Scientist: The target is large ribosomal subunit protein eL22.

Its sequence is: MALFKKKGHGPQKKVNLKFSIDCGKVVEDKVLIMRDFEKYLRERIKVEGKKGNLGTAVNLSSSASAINLHSEIPFSKRYLKYFTKKYLKKVKIAEYLRVVATEKSKYELKYLKIHNDEEEEEA

The starting minibinder is: QSLLEMFEEIQEIIRREIRRLLREIRRIRRRRRRRGRAGKEIVRELFKLLKKVLAINQRIYQIMKEIEEEEQ

Computed backbone of the complex, before any changes:
Amino acid sequence: MALFKKKGHGPQKKVNLKFSIDCGKVVEDKVLIMRDFEKYLRERIKVEGKKGNLGTAVNLSSSASAINLHSEIPFSKRYLKYFTKKYLKKVKIAEYLRVVATEKSKYELKYLKIHNDEEEEEA
Amino acid sequence: QSLLEMFEEIQEIIRREIRRLLREIRRIRRRRRRRGRAGKEIVRELFKLLKKVLAINQRIYQIMKEIEEEEQ
């Protein structure tokens, strides 16, 4: 008689996700205030259905020029973009900025392309 | 007239000026200027002005936010 084995699966594994939003250009121009943006994200991002409390699994911080998010639980890059765009709309600058994915785990805030001449400024 | 209403009026004026600046920038870029360098310089200067106006808008937003927090 063959023994059957229960399919045992261990505890849920933690993940190690890191995302960032580079705000350097708009912060230097004083169009966006990093402290206010970080506070907004901290208050609006839900973890396990709760707003305003990131717990220990999601760490949000800012430097002088970037938002950094580290997550030990599944976290979507697009979820971060969604709230970034909502913030820009709330502070009434969404019409002048765009949120661009520059790398797999990074976004950058850029001005809309209406002013750029490609030869001199894109270099 | 409340302080919040006053700042909302100022913010609306600023938004209107921002839209006017954007229209002027687009207009200059569409025109065929024989001296393209001069047109590019004007656009750069208008964009610098736009950035300063956006910075003022941010300061007004923060003031309005402080007023709203006091009313809670």

Colleague: All structures and outcomes here are computed, so each verdict reflects a prediction rather than a measurement.

Scientist: What does Arg44→Ile do in the binder's second helix?

Colleague: Predicted affinity is about the same, so the starting sequence remains the working design. Arginine only grazes the target's Glu120, and isoleucine finds no lasting partner, which suggests that neither contributes much.

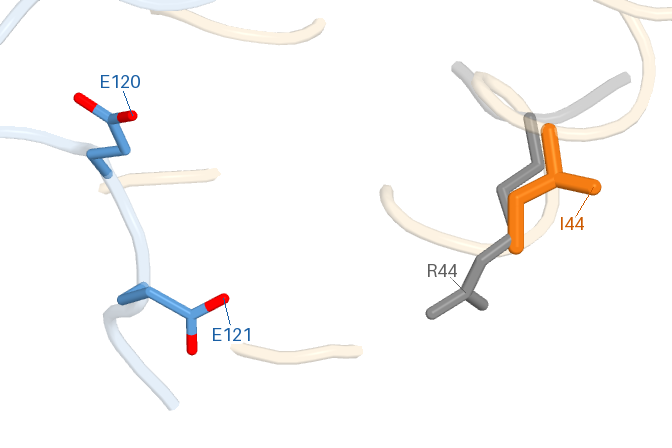
Arg44→Ile is shown with target Glu120 and Glu121, with the old side chain gray, the new one orange and target residues blue. Throughout, dashed lines are the polar contacts of just the one model drawn; the text goes by what most predictions agree on, which may be fewer bonds.

Scientist: And Ile18→Leu, in the first helix?

Colleague: This candidate is predicted to bind far more tightly and becomes the working design. The direct contact doesn't explain it: isoleucine rests against the target's Tyr96, while leucine only brushes it. Elsewhere, binder Leu50 gains packing on Tyr96, binder Arg19 forms a salt bridge with target Glu95, and binder Tyr61 trades packing for a hydrogen bond to target Lys90. Moving the side chain's branch away from the backbone may let the helices settle better.

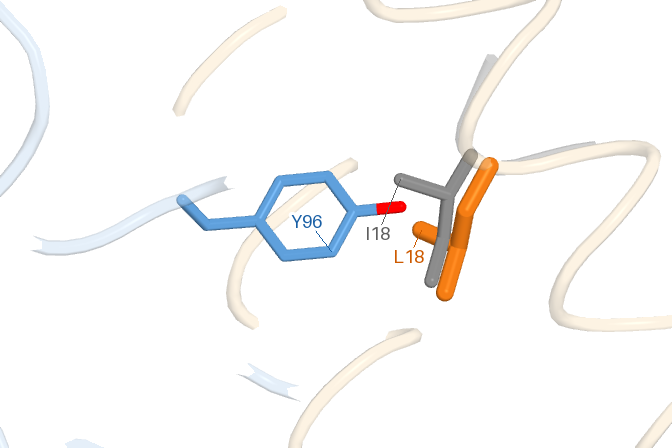
Ile18→Leu is shown with target Tyr96.

Scientist: How does Arg15→Gln fare, a turn earlier?

Colleague: Predicted affinity is higher, and the substitution is carried forward. Arginine lies against the target's Lys92; glutamine keeps that contact and adds a hydrogen bond to its backbone. A neutral amide plausibly suits a lysine neighbor better than another positive charge. Binder Gln11, Leu18 and Leu54 also gain packing on target Lys92, Tyr96 and Ile93, respectively.

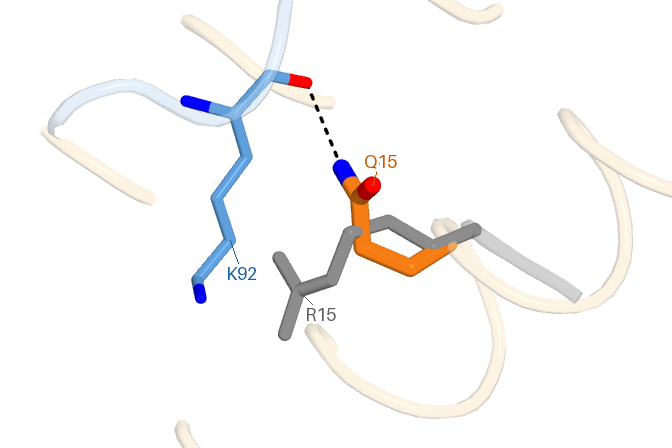
Arg15→Gln is shown with target Lys92.

Scientist: What about Leu18→Phe, Lys40→Arg, Lys51→Arg and Gln62→Ser together?

Colleague: They are expected to hurt badly and are dropped. In the working design, these positions meet the target's Tyr96, Glu120, Asp29 with Tyr111, and Ile33, respectively. The candidate cannot be placed reliably on the target, so its contacts are unknown and no single substitution can be blamed.

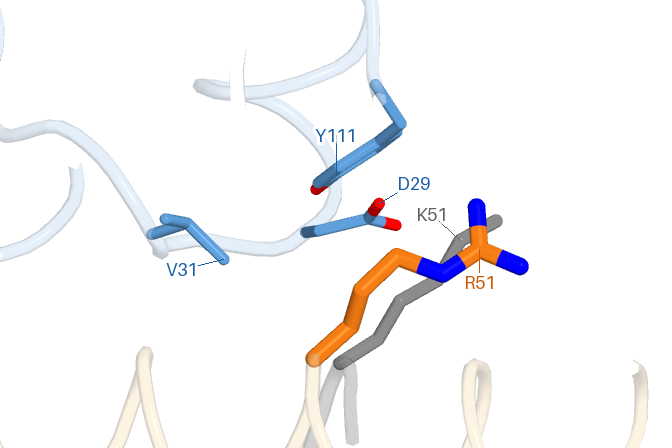
Lys51→Arg is shown with target Asp29, Val31 and Tyr111.

Scientist: And Arg19→Glu, Leu50→Met, Lys51→Met and Tyr61→Trp?

Colleague: That candidate is predicted to bind far more weakly, so the working design stands. Methionine cannot keep binder Lys51's salt bridge to target Asp29, and the side chains resting on target Tyr96 and Val91 change shape too. Any of this could matter, but the modelled complex is too uncertain to say.

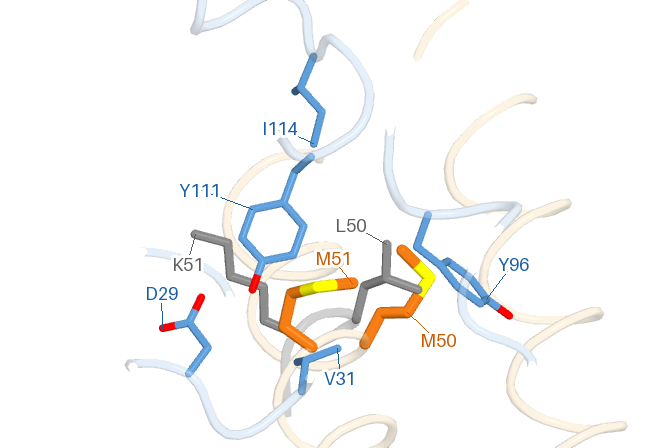
Lys51→Met and Leu50→Met are shown with target Asp29, Tyr96 and Tyr111.

Scientist: What happens with Arg29→Ala, late in the first helix?

Colleague: Predicted affinity is lower, and arginine stays. It lies against the target's Ile114, hydrogen-bonds to that residue's backbone and pairs with target Glu119, whereas alanine hardly reaches Ile114. Packing on target Lys92, Ile93 and His115 also disappears, despite gains elsewhere, so the cost may reflect a wider adjustment of this interface.

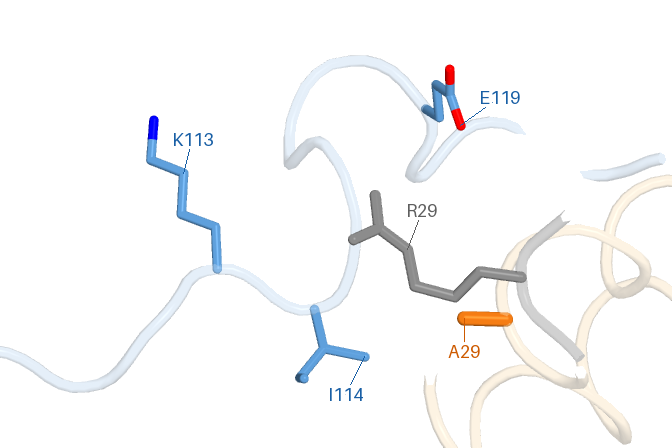
Arg29→Ala is shown with target Lys113, Ile114 and Glu119.

Scientist: How about Ile25→Met, on the same helix?

Colleague: Expected binding is essentially unchanged, and isoleucine is retained. Both side chains sit against the target's Ile114, so this nonpolar contact seems to accept either a branched or a flexible partner.

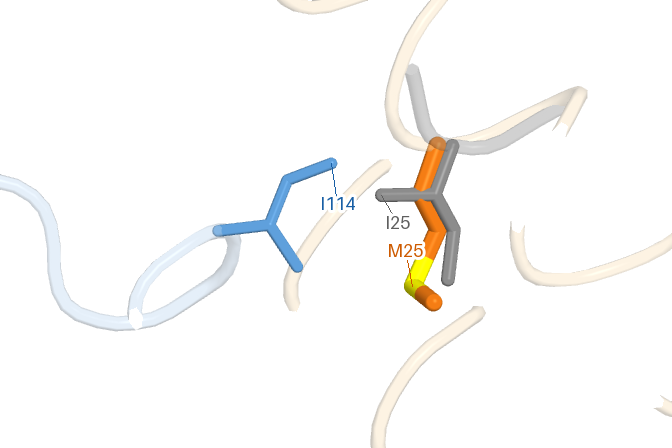
Ile25→Met is shown with target Ile114.

Scientist: What does Tyr61→Arg do in the second helix?

Colleague: It is expected to hurt and isn't kept. Arginine preserves tyrosine's contact with target Val91 and adds a salt bridge to target Asp36, but brings a positive charge close to target Lys90. That repulsion, or the loss of the aromatic ring, may outweigh the new pairing.

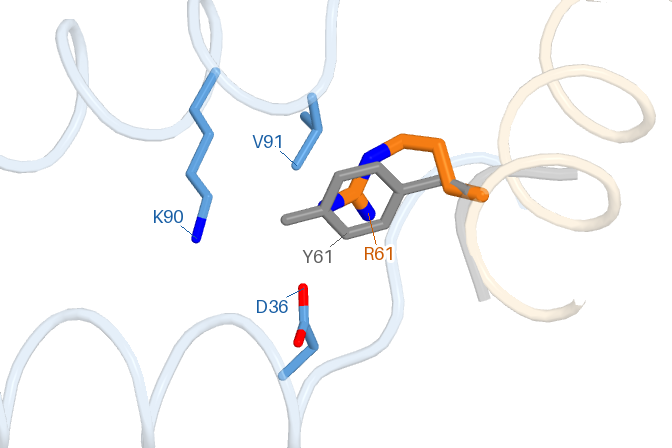
Tyr61→Arg is shown with target Asp36, Lys90 and Val91.

Scientist: And Phe47→Thr, earlier in that helix?

Colleague: Predicted affinity holds roughly level, and phenylalanine stays. Its ring spans the target's Tyr111, Ile114 and His115, while threonine reaches only Ile114. Binder Lys51 also loses its salt bridge to target Asp29. Those lost contacts appear more dispensable than the structure suggests.

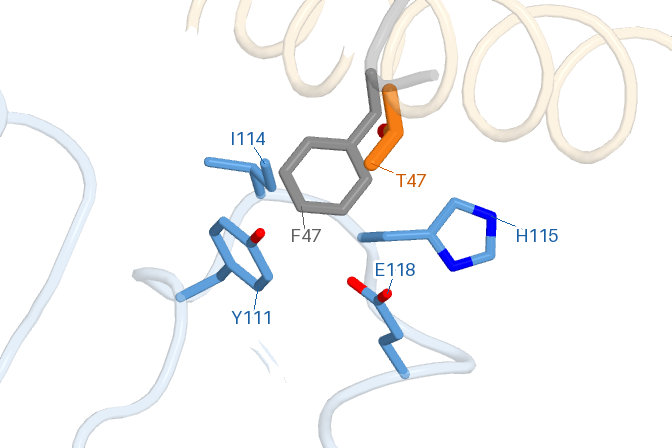
Phe47→Thr is shown with target Tyr111, Ile114 and His115.

Scientist: Back in the first helix, what about Gln15→Asp?

Colleague: The candidate is predicted to bind more weakly, so glutamine remains. Aspartate loses the hydrogen bond to the backbone of target Lys92 and only skims that residue and target Tyr96. Binder Asn57 also loses its bond to the backbone of target Val91. A negative charge looks attractive beside lysine, but glutamine's reach and ability to donate a hydrogen bond probably matter more.

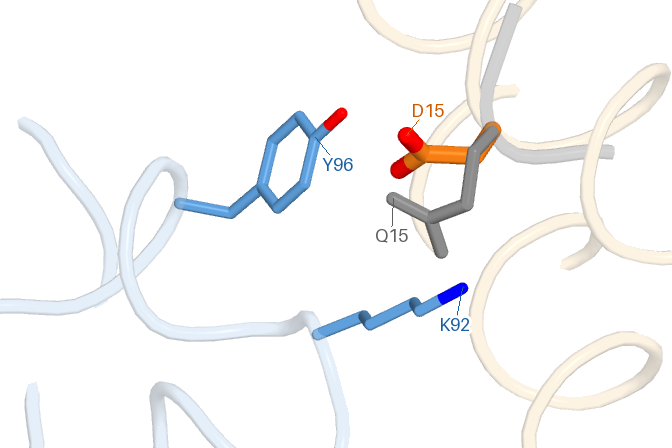
Gln15→Asp is shown with target Lys92 and Tyr96.

Scientist: What comes of Arg29→Asn?

Colleague: There is little change in predicted affinity, and the working design stands. Asparagine gives up arginine's backbone hydrogen bond to target Ile114 and salt bridge to target Glu119, making only glancing contact with Ile114 and neighboring His115. Losing those bonds therefore seems insufficient to explain alanine's result.

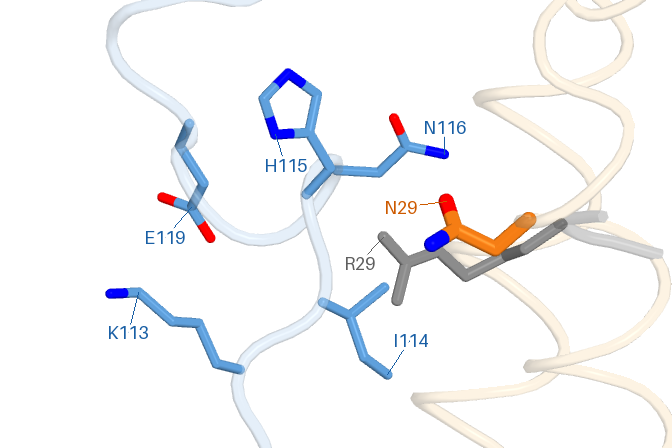
Arg29→Asn is shown with target Ile114, His115 and Glu119.

Scientist: How do Lys40→Glu, Leu50→Tyr, Lys51→Arg and Gln58→His fare together in the second helix?

Colleague: Predicted affinity is much lower, and none is kept. Binder position 40 loses its salt bridge to target Glu120. Yet the new tyrosine adds a hydrogen bond to the backbone of target Tyr96, arginine still meets target Asp29 and Tyr111, and histidine keeps the bond to target Val31's backbone while packing more broadly. These contacts don't readily explain so large a drop.

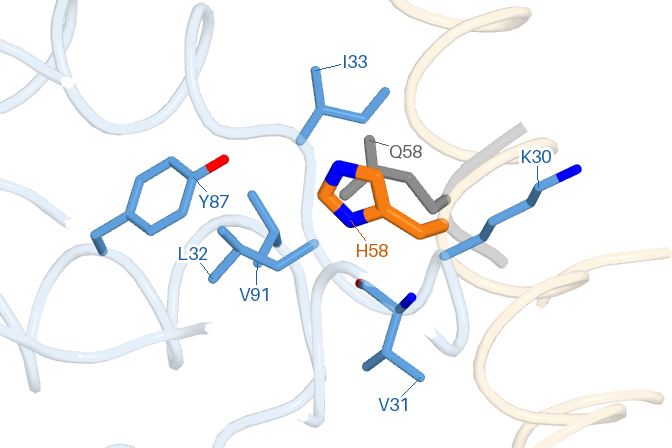
Gln58→His is shown with target Val31, Leu32, Ile33 and Val91.

Scientist: What about Leu18→Tyr alone?

Colleague: It is expected to hurt greatly, so leucine stays. Tyrosine still lies against the target's Tyr96, but binder Leu50 loses its packing there, as do binder Gln15 on target Lys92 and binder Leu54 on target Ile93. The larger ring may keep the surrounding side chains from seating closely.

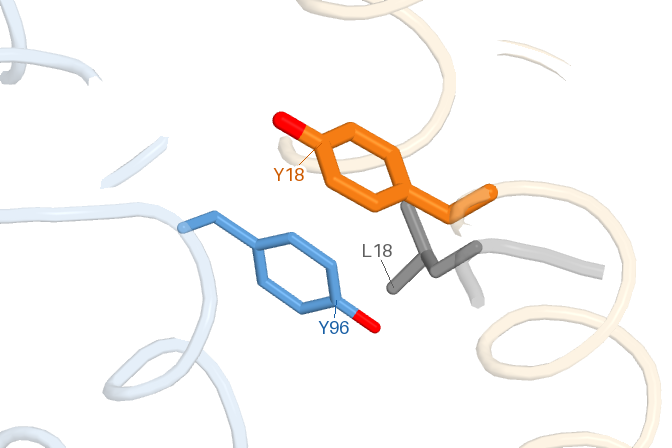
Leu18→Tyr is shown with target Tyr96.

Scientist: And the charge reversal Arg29→Glu?

Colleague: This candidate is predicted to bind about as tightly as the working design, which is retained. Glutamate rests on the target's Ile114 and His115, and the backbone hydrogen bond moves from the former to the latter. A positive charge is apparently unnecessary here.

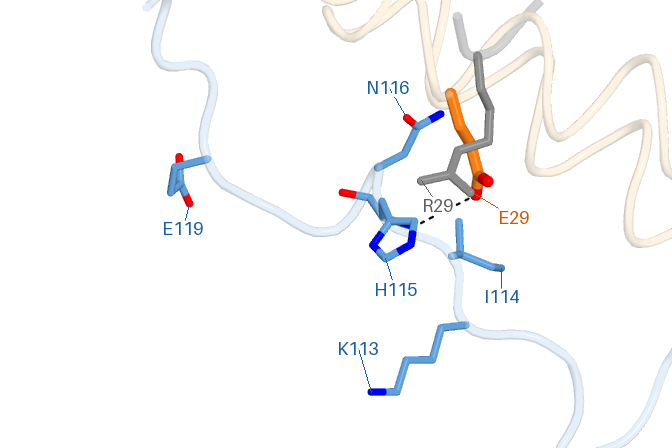
Arg29→Glu is shown with target Ile114, His115 and Glu119.

Scientist: What does Gln11→Val do, early in the first helix?

Colleague: Predicted affinity falls sharply, and glutamine is kept. Both residues lean on the target's Lys92, and the only contact lost is a distant one, between binder Phe47 and target His115. That leaves the drop largely unexplained, though valine's poorer fit to a helix could contribute.

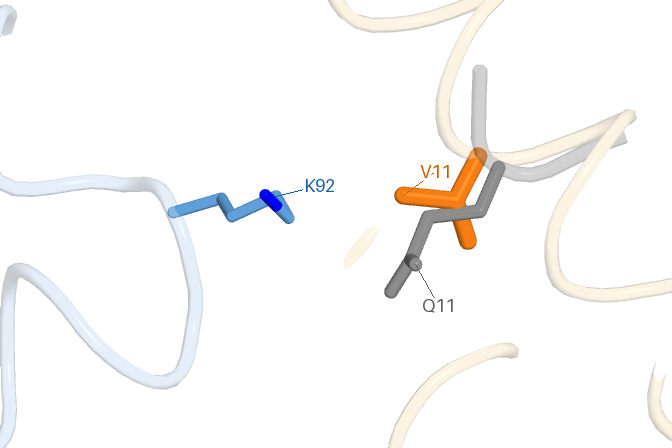
Gln11→Val is shown with target Lys92.

Scientist: How about Gln15→Glu, Leu50→Asp and Lys51→Phe, with Arg32→His in the loop?

Colleague: The combination is predicted to bind much more weakly and is set aside. No dependable arrangement of the complex emerges. Glutamate lacks the amide that bonds to target Lys92, aspartate puts charge where leucine covered target Tyr96, and phenylalanine cannot form a salt bridge with target Asp29. Binder Arg32 has no stable contact to lose, but the effects cannot be separated.

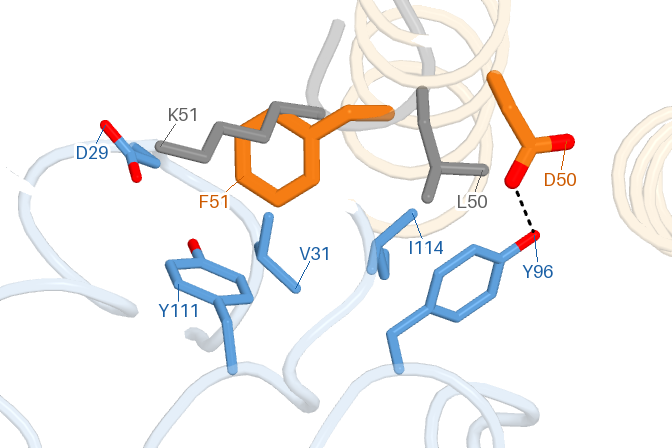
Lys51→Phe and Leu50→Asp are shown with target Asp29, Tyr96 and Tyr111.

Scientist: What happens with Ile25→Phe, Leu50→Thr, Tyr61→Phe and Gln62→Gly?

Colleague: Predicted affinity is far lower, so the working design is unchanged. The first three positions still meet target Ile114, Tyr96 and Val91, respectively, but glycine loses glutamine's contact with target Ile33, and the binder shifts on the target. Glycine and threonine may weaken the second helix, although neither is tested alone.

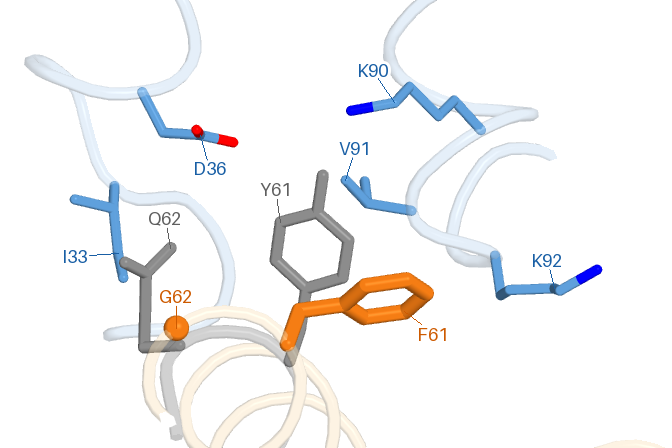
Tyr61→Phe and Gln62→Gly are shown with target Ile33, Val91 and Lys92.

Scientist: And Leu21→Ile, Val43→Leu, Gln58→Met and Gln62→Met?

Colleague: Together they are expected to help, and all enter the working design. Binder Met58 gives up glutamine's hydrogen bond to the backbone of target Val31, but extends its packing from the target's Val31 and Ile33 to Leu32, Asp36 and Val91. Binder Met62 keeps target Ile33 and adds Asp36. Binder Leu43 settles on target Ile114, which valine only grazed, while position 21 stays out of contact. Fuller coverage of nonpolar surface is a plausible reason, but the credit belongs to the set.

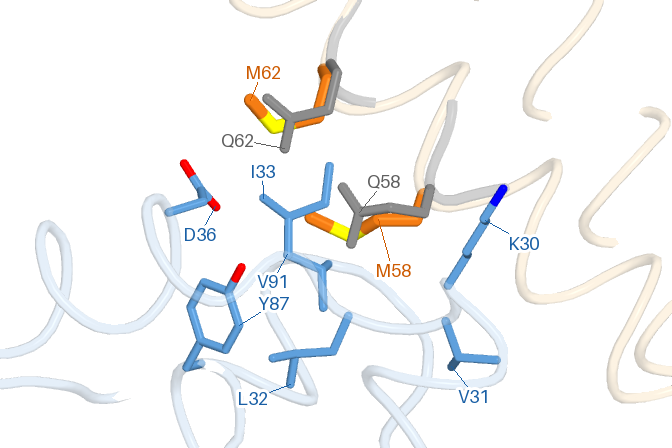
Gln58→Met and Gln62→Met are shown with target Val31, Leu32, Ile33, Asp36 and Val91.

Scientist: What does Arg29→Ala do in this working design?

Colleague: Predicted affinity is about the same this time, and arginine stays. Alanine loses hydrogen bonds to the target's Asn116 and the backbone of its Lys113 and Ile114, keeping just a faint touch on Ile114. Binder Ile25 takes over from binder Leu43 against that residue. Since this substitution was expected to hurt earlier, its cost seems to depend on the surrounding sequence.

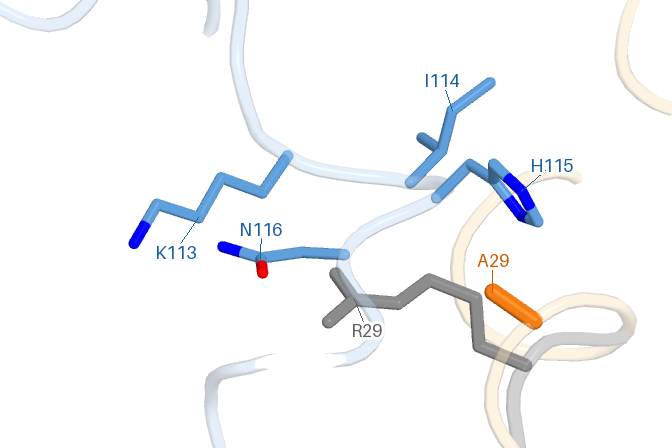
Arg29→Ala is shown with target Lys113, Ile114 and Asn116.

Scientist: Which design comes out best overall?

Colleague: The one carrying Arg15→Gln, Ile18→Leu, Leu21→Ile, Val43→Leu, Gln58→Met and Gln62→Met. It is predicted to bind far more tightly than the starting design, and its interface is modelled with confidence.

Its sequence is: QSLLEMFEEIQEIIQRELRRILREIRRIRRRRRRRGRAGKEILRELFKLLKKVLAINMRIYMIMKEIEEEEQ

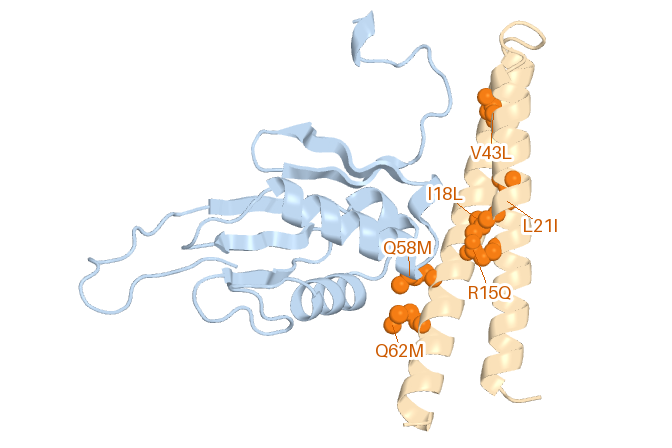
The whole final complex is shown with the target pale blue, the binder pale orange and the side chains that differ from the start as orange spheres.

Scientist: So what does this target want from a binder?

Colleague: The predictions favor a closely fitted nonpolar core around the target's Tyr96, supplied by binder leucines 18, 22, 50 and 54. Shape matters at position 18, where leucine does far better than isoleucine or tyrosine. Every candidate replacing Leu50 fares poorly, though always with other substitutions present. Beside the target's Lys92, they favor glutamine at binder positions 11 and 15, the latter bonding to the backbone.

Along the second helix, they favor methionines at 58 and 62, as part of a set, over the target's patch around Val31 and Ile33, with binder Tyr61 against target Val91 and binder Asn57 bonding to its backbone. Binder Lys51, Lys65 and Glu69 pair with target Asp29, Asp36 and Lys39, though none of these salt bridges is shown to be essential. Binder positions 25, 29 and 47, around target Ile114, are more forgiving.

The predictions argue against valine at 11, arginine or aspartate at 15, a bulky ring at 18 and arginine at 61. Across this surface, they favor side chains of suitable shape and reach over those that merely offer an opposite charge.